# Mutating a minibinder against an HTH cro/C1-type protein

The target is an HTH cro/C1-type domain-containing protein from Enterococcaceae.

Target sequence: MFYGKSLQLARMLHGLSRKELGERLNVTEQSIWQFEKQMTEPSFENVLQLKNILQVKSSFSLNNQLLHKHFQRIILLTVKQMLFLEKKRTVKLSI

Starting binder sequence: MDKGVELIKVAVELLLELAENGLMPLEEVKKDVKEILDAGGDLILAKAEVARKRGDIKRANRLLRDFRNIMVEARKEIERLEREEAQ

Backbone model:
Amino acid sequence: MFYGKSLQLARMLHGLSRKELGERLNVTEQSIWQFEKQMTEPSFENVLQLKNILQVKSSFSLNNQLLHKHFQRIILLTVKQMLFLEKKRTVKLSI
Amino acid sequence: MDKGVELIKVAVELLLELAENGLMPLEEVKKDVKEILDAGGDLILAKAEVARKRGDIKRANRLLRDFRNIMVEARKEIERLEREEAQ
């Protein structure tokens, strides 16, 4: 649940295709798709690699509300920045 | 699907899942969703205008339709979560 959509969003924010992420993890593009759809679970090694590459939080313990708020704020700010930069590029093309 | 539209959709869906699973307060998630939709709307309107200027009216309409669908689904999910909180 959190892992699949969080993985997909983190991958997209880093500008990686599923193929490119798969290459970094030494798995197939299909494996990445299956992870994102939560059809299969990545191995423990894959999770550590993903955390390092994408900074994806996979689980939480005490203070989960604080950790989720910090994670949510980072995601929100990053997505807003990417949307803003892409808008600037789009408007530039319209002139 | 346009990559900008997909980014907006996945971000909104993730935020709503945080609220649904009790991991973030619904009112804070609603504010964050609004911010994403505001920034996303600005982008999609710009993209649709560029498509219209290039004569690609089908692309412009598709962009607006896909974004409108994201807004409608987000509102439906928020209203559902609000009803569940009231129970």
């Amino acid at each position: 649940m959190f892992y699949g959509k969080s993985l997909q969003l983190a991958r997209m924010l880093h500008g990686l295709s599923r193929k490119e992420l798969g290459e970094r993890l030494n798995v197939t593009e299909q494996s990445i798709w299956q992870f994102e759809k939560q059809m299969t679970e990545p191995s423990f090694e894959n999770v550590l690699q993903l955390k390092n590459i994408l900074q994806v939080k996979s689980s939480f313990s005490l203070n989960n509300q604080l950790l989720h708020k910090h994670f949510q704020r980072i995601i929100l700010l990053t997505v807003k920045q990417m949307l803003f930069l892409e808008k600037k590029r789009t408007v530039k093309l319209s002139i | 699907m346009d990559k900008g539209v997909e980014l907006i959709k996945v971000a909104v869906e993730l935020l709503l899942e945080l609220a649904e699973n009790g991991l973030m307060p619904l009112e804070e998630v609603k504010k964050d969703v609004k911010e994403i939709l505001d920034a996303g709307g600005d982008l999609i309107l710009a993209k649709a205008e560029v498509a219209r200027k290039r004569g690609d009216i089908k692309r412009a309409n598709r962009l607006l339709r896909d974004f409108r669908n994201i807004m409608v689904e987000a509102r439906k999910e928020i209203e559902r979560l609000e009803r569940e909180e009231a129970q």

All structures and outcomes here are computed predictions, not experimental measurements.

## Step 1: Glu6→Asp/Glu28→Met

Problem. The starting binder is the first template, the design to beat. Its Glu6, in helix 1, hydrogen-bonds to target Gln8 and lies against Met12; its Glu28, in helix 2, grazes target Gln72. Would Glu6→Asp/Glu28→Met be worth keeping?

Solution. Not especially; predicted binding barely changes, and the template stays. The shorter Asp6 keeps target Met12 but loses the hydrogen bond, while Met28 only brushes target Arg73. That bond seems to contribute little here.

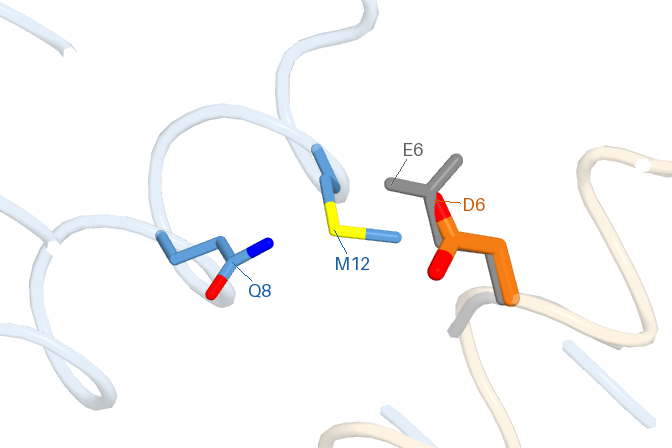
Glu6→Asp, with the old side chain in gray, the new one in orange, and target Gln8 and Met12 in blue. Only one of the repeated predictions is pictured each time, with dashes for its possible hydrogen bonds; only those that persist from model to model count as bonds in the text.

## Step 2: Asp32→Gln/Ala46→Leu

Problem. In binder helix 2, Asp32 hydrogen-bonds to target Gln72 and touches Leu76, while Ala46 meets target Thr90. Does Asp32→Gln/Ala46→Leu make a better or a worse binder?

Solution. A better one, as modelled, and it becomes the template. Gln32 hydrogen-bonds to target Lys80, and Leu46 reaches target Val91 as well as Thr90. Added nonpolar contact may help, though neither mutation is tested alone.

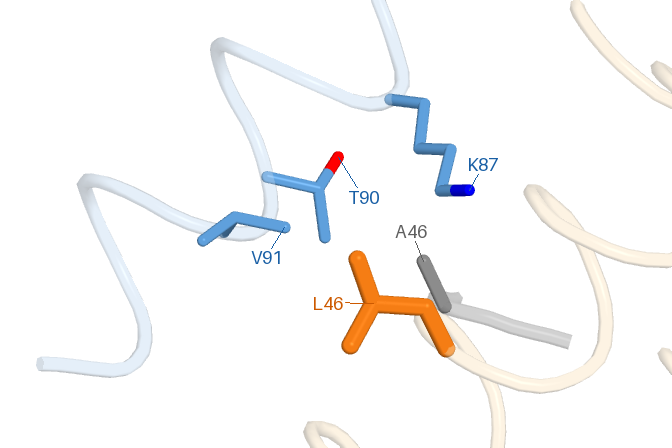
Ala46→Leu beside target Lys87, Thr90 and Val91.

## Step 3: Leu14→Tyr/Glu49→Lys

Problem. Binder Leu14, in helix 1, rests on target Lys5 and Leu9; binder Glu49, in helix 2, has no lasting partner. Is Leu14→Tyr/Glu49→Lys a gain, a loss or a wash?

Solution. A predicted wash, so the template stands. Tyr14 adds contacts with target His68 and Phe71, hydrogen-bonding to the histidine, and Lys49 skims target Ile95. The binder shifts and its Leu7, Ile8 and Ala11 give up earlier contacts, perhaps offsetting the additions.

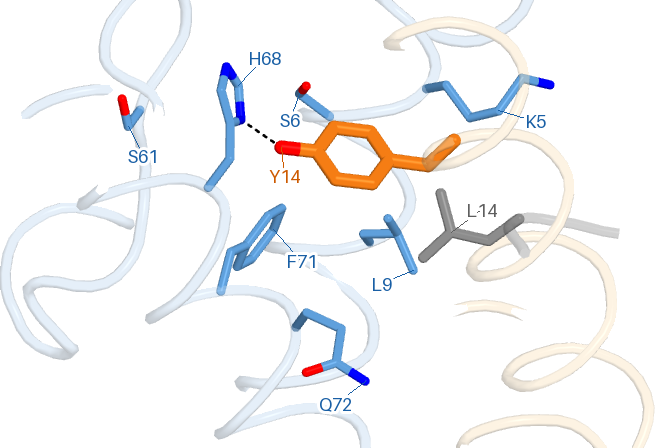
Leu14→Tyr among target Lys5, Leu9, His68 and Phe71.

## Step 4: Leu14→Phe/Leu23→Ser

Problem. Binder Leu14 touches target Lys5 and Leu9, and Leu23, in the binder's loop, touches target Tyr3. Would Leu14→Phe/Leu23→Ser bind better or worse than the template?

Solution. Worse; predicted binding drops. In a shifted pose, Phe14 adds target Tyr3, His68 and Phe71 but has no hydroxyl for hydrogen bonding. Ser23 merely grazes target Gln65 and His68, so lost loop packing may outweigh the ring's contribution.

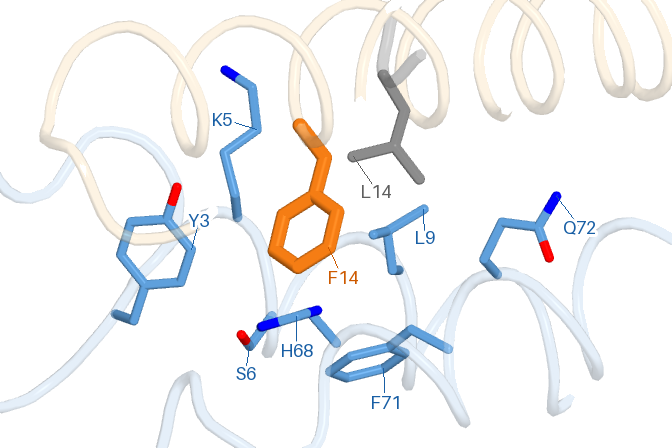
Leu14→Phe among target Tyr3, Leu9, His68 and Phe71.

## Step 5: Val10→Thr/Lys47→Tyr

Problem. Binder Val10, in helix 1, sits against target Lys5, Gln8 and Leu9; binder Lys47, in helix 2, forms a salt bridge with target Glu86. Would Val10→Thr/Lys47→Tyr strengthen binding?

Solution. No, it is expected to weaken, and the binder cannot be placed reliably. Threonine brings a hydroxyl to a packed site and tyrosine removes the positive charge; either could be responsible.

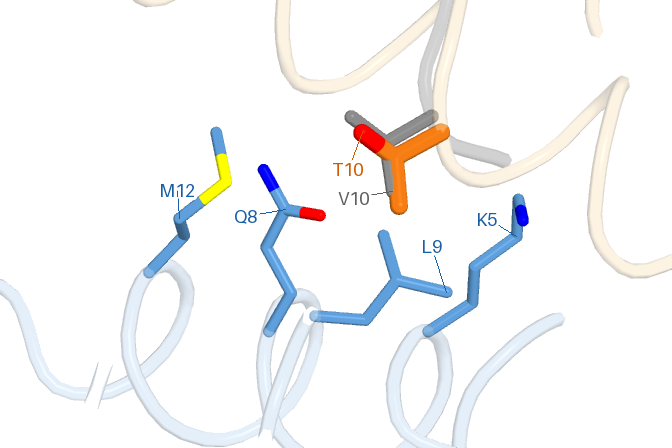
Val10→Thr near target Lys5, Gln8, Leu9 and Met12.

## Step 6: Leu7→Pro/Asp42→Ser

Problem. Leu7, in binder helix 1, nestles against target Met12, Leu13 and Val79; Asp42, in binder helix 2, forms a salt bridge with target Lys87. Is Leu7→Pro/Asp42→Ser worth adopting?

Solution. No, computed binding declines, and the pose is uncertain. Proline may distort the helix where it meets a hydrophobic patch, and serine cannot preserve the charge pair.

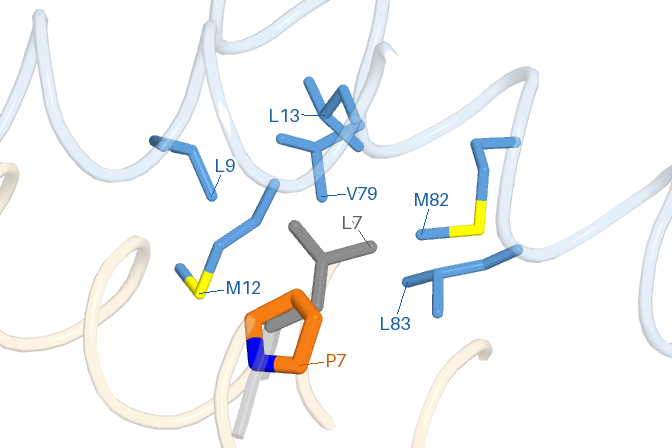
Leu7→Pro facing target Met12, Leu13 and Val79.

## Step 7: Gly40→Glu/Leu43→Tyr

Problem. In binder helix 2, Gly40 just reaches target Leu83, and Leu43 lies against target Glu86 and Lys87. Does Gly40→Glu/Leu43→Tyr improve or worsen the binder?

Solution. It is predicted to be far worse, with no dependable pose. Tyrosine may be too bulky here, or glutamate may put an unwelcome charge beside target Leu83.

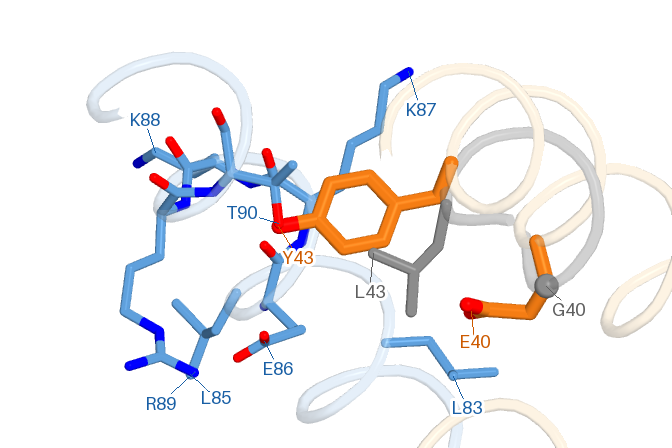
Gly40→Glu/Leu43→Tyr laid onto the template's pose, near target Leu83, Glu86 and Lys87.

## Step 8: Glu17→Lys/Leu43→Ala

Problem. Binder Glu17, in helix 1, forms a salt bridge with target Lys5, and binder Leu43 contacts target Glu86 and Lys87. Glu17→Lys/Leu43→Ala: gain, loss or wash?

Solution. A large predicted loss, leaving the binder's placement unresolved. Lys17 would probably repel target Lys5, while alanine removes most of leucine's packing surface. The two effects cannot be separated.

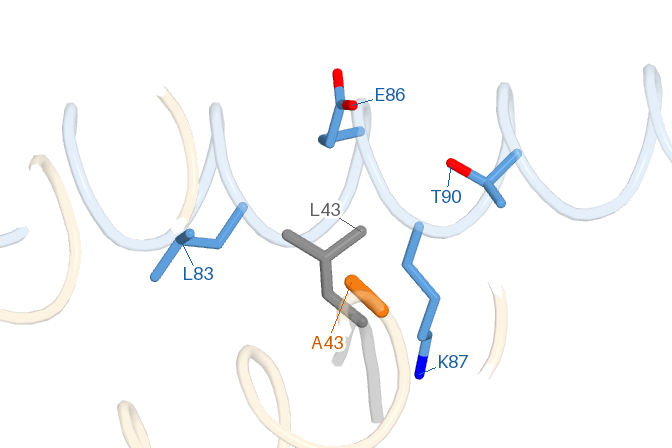
Leu43→Ala opposite target Leu83, Glu86, Lys87 and Thr90.

## Step 9: Lys3→Tyr/Leu14→Tyr

Problem. Binder Lys3, early in helix 1, scarcely reaches target Met12; binder Leu14 rests on target Lys5 and Leu9. Would Lys3→Tyr/Leu14→Tyr bind better or worse than the template?

Solution. Far better; predicted binding improves greatly, and this becomes the template. Binder Tyr3 hydrogen-bonds to the backbone of target Met12 and Leu16 and lies against Met12, Gly15 and Met82. Binder Tyr14 fits among target Tyr3, Leu9, His68 and Phe71, hydrogen-bonding to His68. The pose shifts, and binder Glu6 gains a hydrogen bond to target Gln8 and a salt bridge with Arg18.

Each tyrosine offers both a ring for packing and a polar tip. Since Tyr14 brings no net gain in step 3, binder Tyr3 probably matters, alone or in cooperation with it.

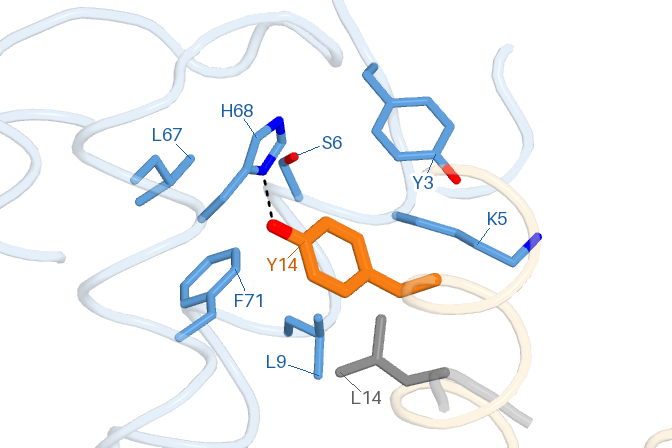
Leu14→Tyr among target Tyr3, Leu9, His68 and Phe71.

## Step 10: Leu23→Thr/Lys47→Arg

Problem. Binder Leu23 now touches target Leu62 and Asn63 and makes a backbone hydrogen bond with Gln65; binder Lys47 pairs with target Glu86. Would binding get stronger with Leu23→Thr/Lys47→Arg?

Solution. No, modelled binding weakens sharply. Thr23 only brushes target Gln65 and His68. Arg47 keeps the salt bridge but comes close to target Arg89, also positive. Lost loop contacts and repulsion are both plausible causes.

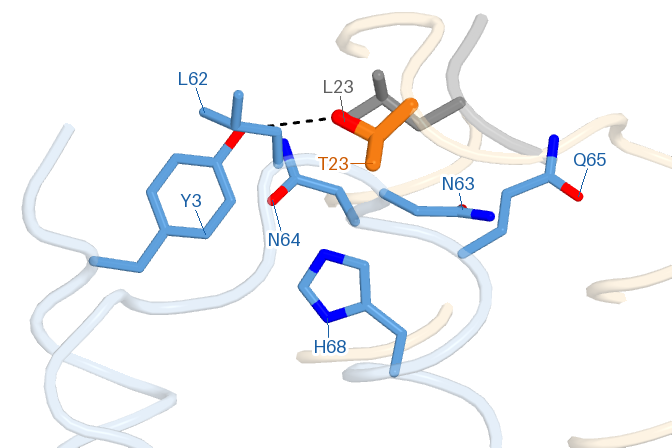
Leu23→Thr beside target Leu62, Asn63, Gln65 and His68.

## Step 11: Tyr3→Glu/Leu43→Met

Problem. Binder Tyr3 hydrogen-bonds to the target backbone at Met12 and Leu16; binder Leu43 contacts target Met82, Leu83 and Glu86. Would Tyr3→Glu/Leu43→Met be worth keeping?

Solution. No, predicted binding declines steeply. Glu3 finds no stable partner, and Met43 trades target Met82 for Lys87. The pose shifts and binder Glu6 loses its polar contacts, suggesting that the tyrosine holds this end of helix 1 in place.

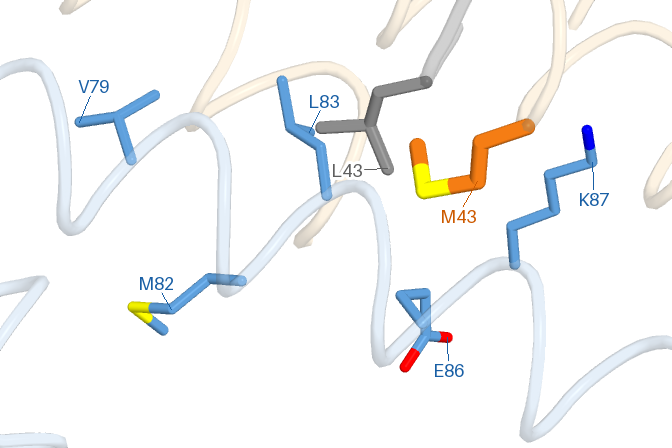
Leu43→Met near target Met82, Leu83, Glu86 and Lys87.

## Step 12: Tyr3→Lys/Leu43→Met

Problem. Binder Tyr3 lies against target Met12, Gly15 and Met82, the last shared with binder Leu43. Does Tyr3→Lys/Leu43→Met give a better or a worse binder?

Solution. A much worse one, as computed. Lys3 makes no lasting contact, and Met43 behaves as in step 11. Opposite charges fare alike at position 3, which points to the missing tyrosine, although Met43 could hurt both variants.

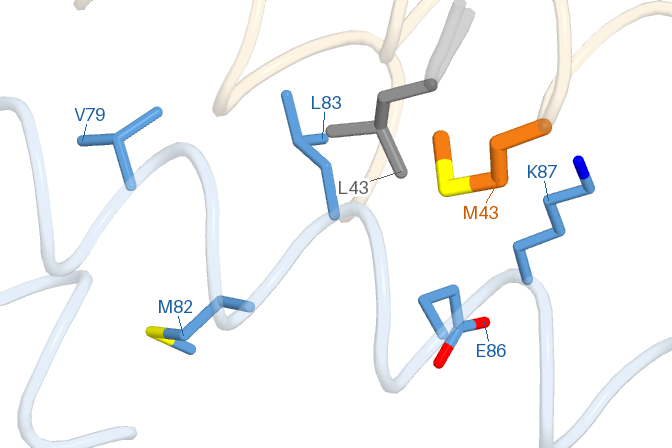
Leu43→Met with target Val79, Met82, Leu83, Glu86 and Lys87.

## Step 13: Tyr3→Phe/Leu43→Phe

Problem. Binder Tyr3 bonds to the target backbone, and binder Leu43 rests on target Met82, Leu83 and Glu86. Is Tyr3→Phe/Leu43→Phe a gain, a loss or a wash?

Solution. A heavy predicted loss, without a trustworthy pose. Phe3 keeps the ring but lacks the hydroxyl, which may be essential. Alternatively, a ring at position 43 may crowd the interface, as suspected in step 7.

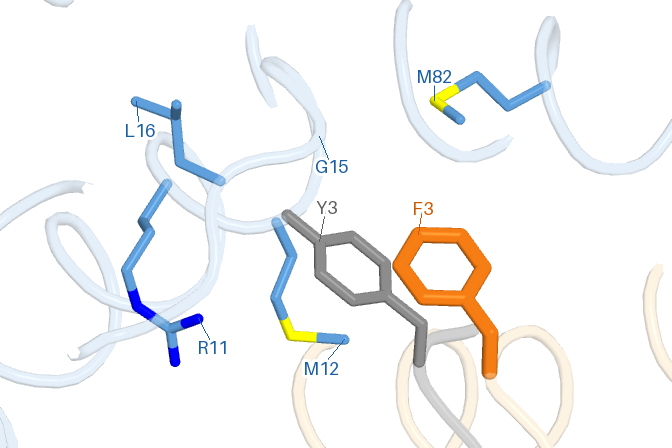
Tyr3→Phe beside target Met12, Gly15, Leu16 and Met82.

## Step 14: Glu13→Met/Leu46→Gln

Problem. Binder Glu13, in helix 1, forms a salt bridge with target Lys5; binder Leu46 touches target Glu86, Lys87 and Thr90. Would Glu13→Met/Leu46→Gln bind better or worse than the template?

Solution. Far worse, by prediction. Met13 still touches target Lys5 but cannot pair with its charge, and Gln46 meets target Thr90 and Val91. The pose shifts, and binder Tyr14 loses its packing against target Tyr3 and His68. The acid, the leucine or both probably help keep the helices aligned.

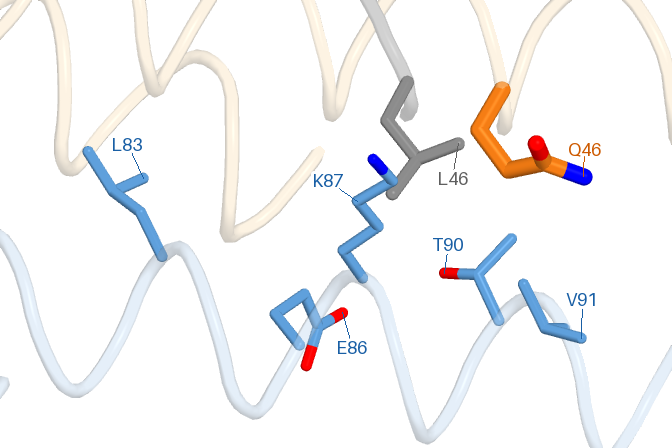
Leu46→Gln near target Glu86, Lys87, Thr90 and Val91.

## Step 15: Asn21→Leu/Leu23→Tyr

Problem. Binder Asn21, late in helix 1, touches target Leu62; binder Leu23 engages target Leu62, Asn63 and Gln65. Would Asn21→Leu/Leu23→Tyr strengthen binding?

Solution. No, it is expected to weaken greatly. Leu21 has no steady partner, and Tyr23 makes a backbone hydrogen bond with target Gln72 instead. The binder moves, breaking its Glu13 salt bridge and bringing its Asp2 near the like-charged target Glu86. The larger ring may not fit the loop's former site.

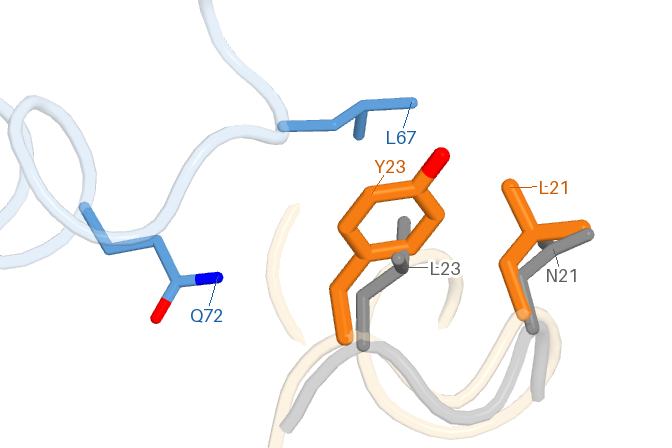
Asn21→Leu/Leu23→Tyr near target Leu67 and Gln72, with the old binder laid onto the new pose.

## Step 16: Tyr3→Lys/Ala39→Glu

Problem. Binder Tyr3 hydrogen-bonds to target Met12 and Leu16; binder Ala39, in helix 2, lightly touches target Leu76, Val79, Lys80 and Leu83. Is Tyr3→Lys/Ala39→Glu worth adopting?

Solution. No, computed binding falls steeply. Lys3 has no stable contact, and Glu39 only grazes target Leu83. Again the pose shifts and binder Glu6 loses its polar partners, this time with binder Leu43 intact, which strengthens the case for tyrosine at position 3.

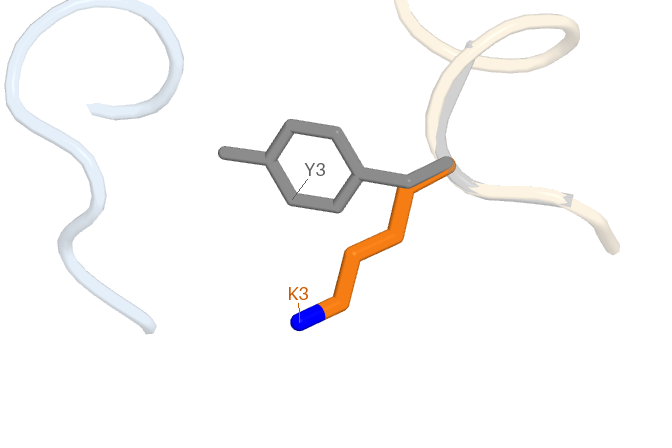
Tyr3→Lys, with the old binder laid onto the new pose and no target residue close enough to draw.

## Step 17: Tyr3→Leu/Glu17→Tyr

Problem. Binder Tyr3 lies against target Met12, Gly15 and Met82; binder Glu17 hydrogen-bonds to the target's own Tyr3 and pairs with its Lys5. Does Tyr3→Leu/Glu17→Tyr improve or worsen the binder?

Solution. It is modelled as far worse, and no reliable pose emerges. Leucine's side chain cannot hydrogen-bond, and Tyr17 cannot form a salt bridge, so helix 1 may lose polar attachments at two sites.

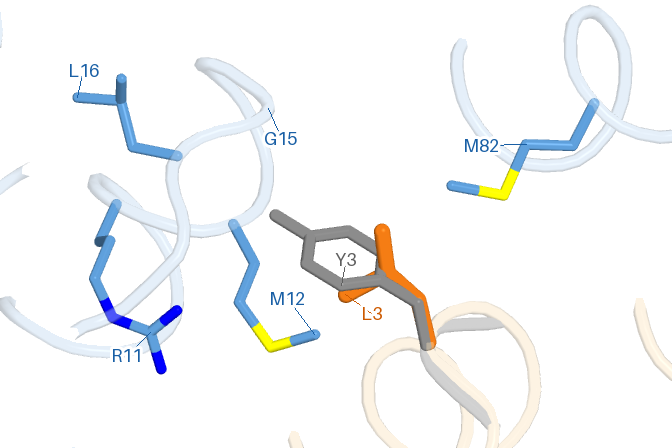
Tyr3→Leu laid onto the template's pose, near target Met12, Gly15, Leu16 and Met82.

## Step 18: Leu23→Asn/Ala39→Leu

Problem. Binder Leu23 engages target Leu62, Asn63 and Gln65, while binder Ala39 skims target Leu76, Val79, Lys80 and Leu83. Leu23→Asn/Ala39→Leu: gain, loss or wash?

Solution. A large predicted loss. Asn23 keeps target Leu62 and the backbone bond but loses Asn63, while Leu39 settles against target Leu76, Val79 and Lys80. Binder Glu6 loses its polar contacts, and binder Leu7 leaves target Met82. The added bulk may disturb helix 1's fit, or the more polar loop may pack less well.

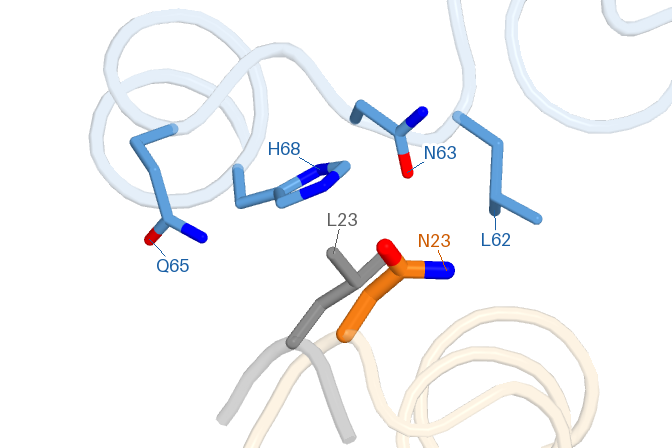
Leu23→Asn beside target Leu62, Asn63, Gln65 and His68.

## Lys3→Tyr/Leu14→Tyr/Asp32→Gln/Ala46→Leu

The best design carries the mutations of steps 2 and 9. It is predicted to bind far better than the starting binder, with a confidently modelled interface.

Final sequence: MDYGVELIKVAVEYLLELAENGLMPLEEVKKQVKEILDAGGDLILLKAEVARKRGDIKRANRLLRDFRNIMVEARKEIERLEREEAQ

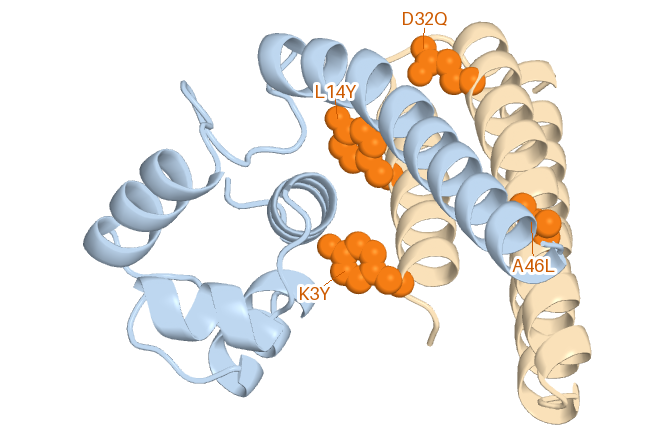
The final complex, with the target in pale blue, the binder in pale orange, and side chains that differ from the start as orange spheres.

Because mutations come in pairs, the preference at any single position is an inference. On binder helix 1, the predictions favor tyrosines at 3 and 14 together, one reaching the target backbone at Met12 and Leu16, the other target His68. Between them, nonpolar binder Leu7 and Val10 cover target Met12, Met82 and Leu9. Acidic side chains at binder positions 13 and 17 complement target Lys5, and binder Glu6 pairs with target Arg18.

Elsewhere in the binder, the predictions favor leucine at 23 against target Leu62 and Asn63, leucines at 43 and 46 along the target helix from Met82 to Thr90, and lysine at 47 opposite target Glu86. Binder Gln32 supplies a hydrogen bond to target Gln72.

They disfavor replacing binder Tyr3, Leu23 or Leu43, putting proline in helix 1, and removing the charges that face target Lys5 and Glu86. Extra local contact appears to offer little when it comes at the cost of contacts elsewhere.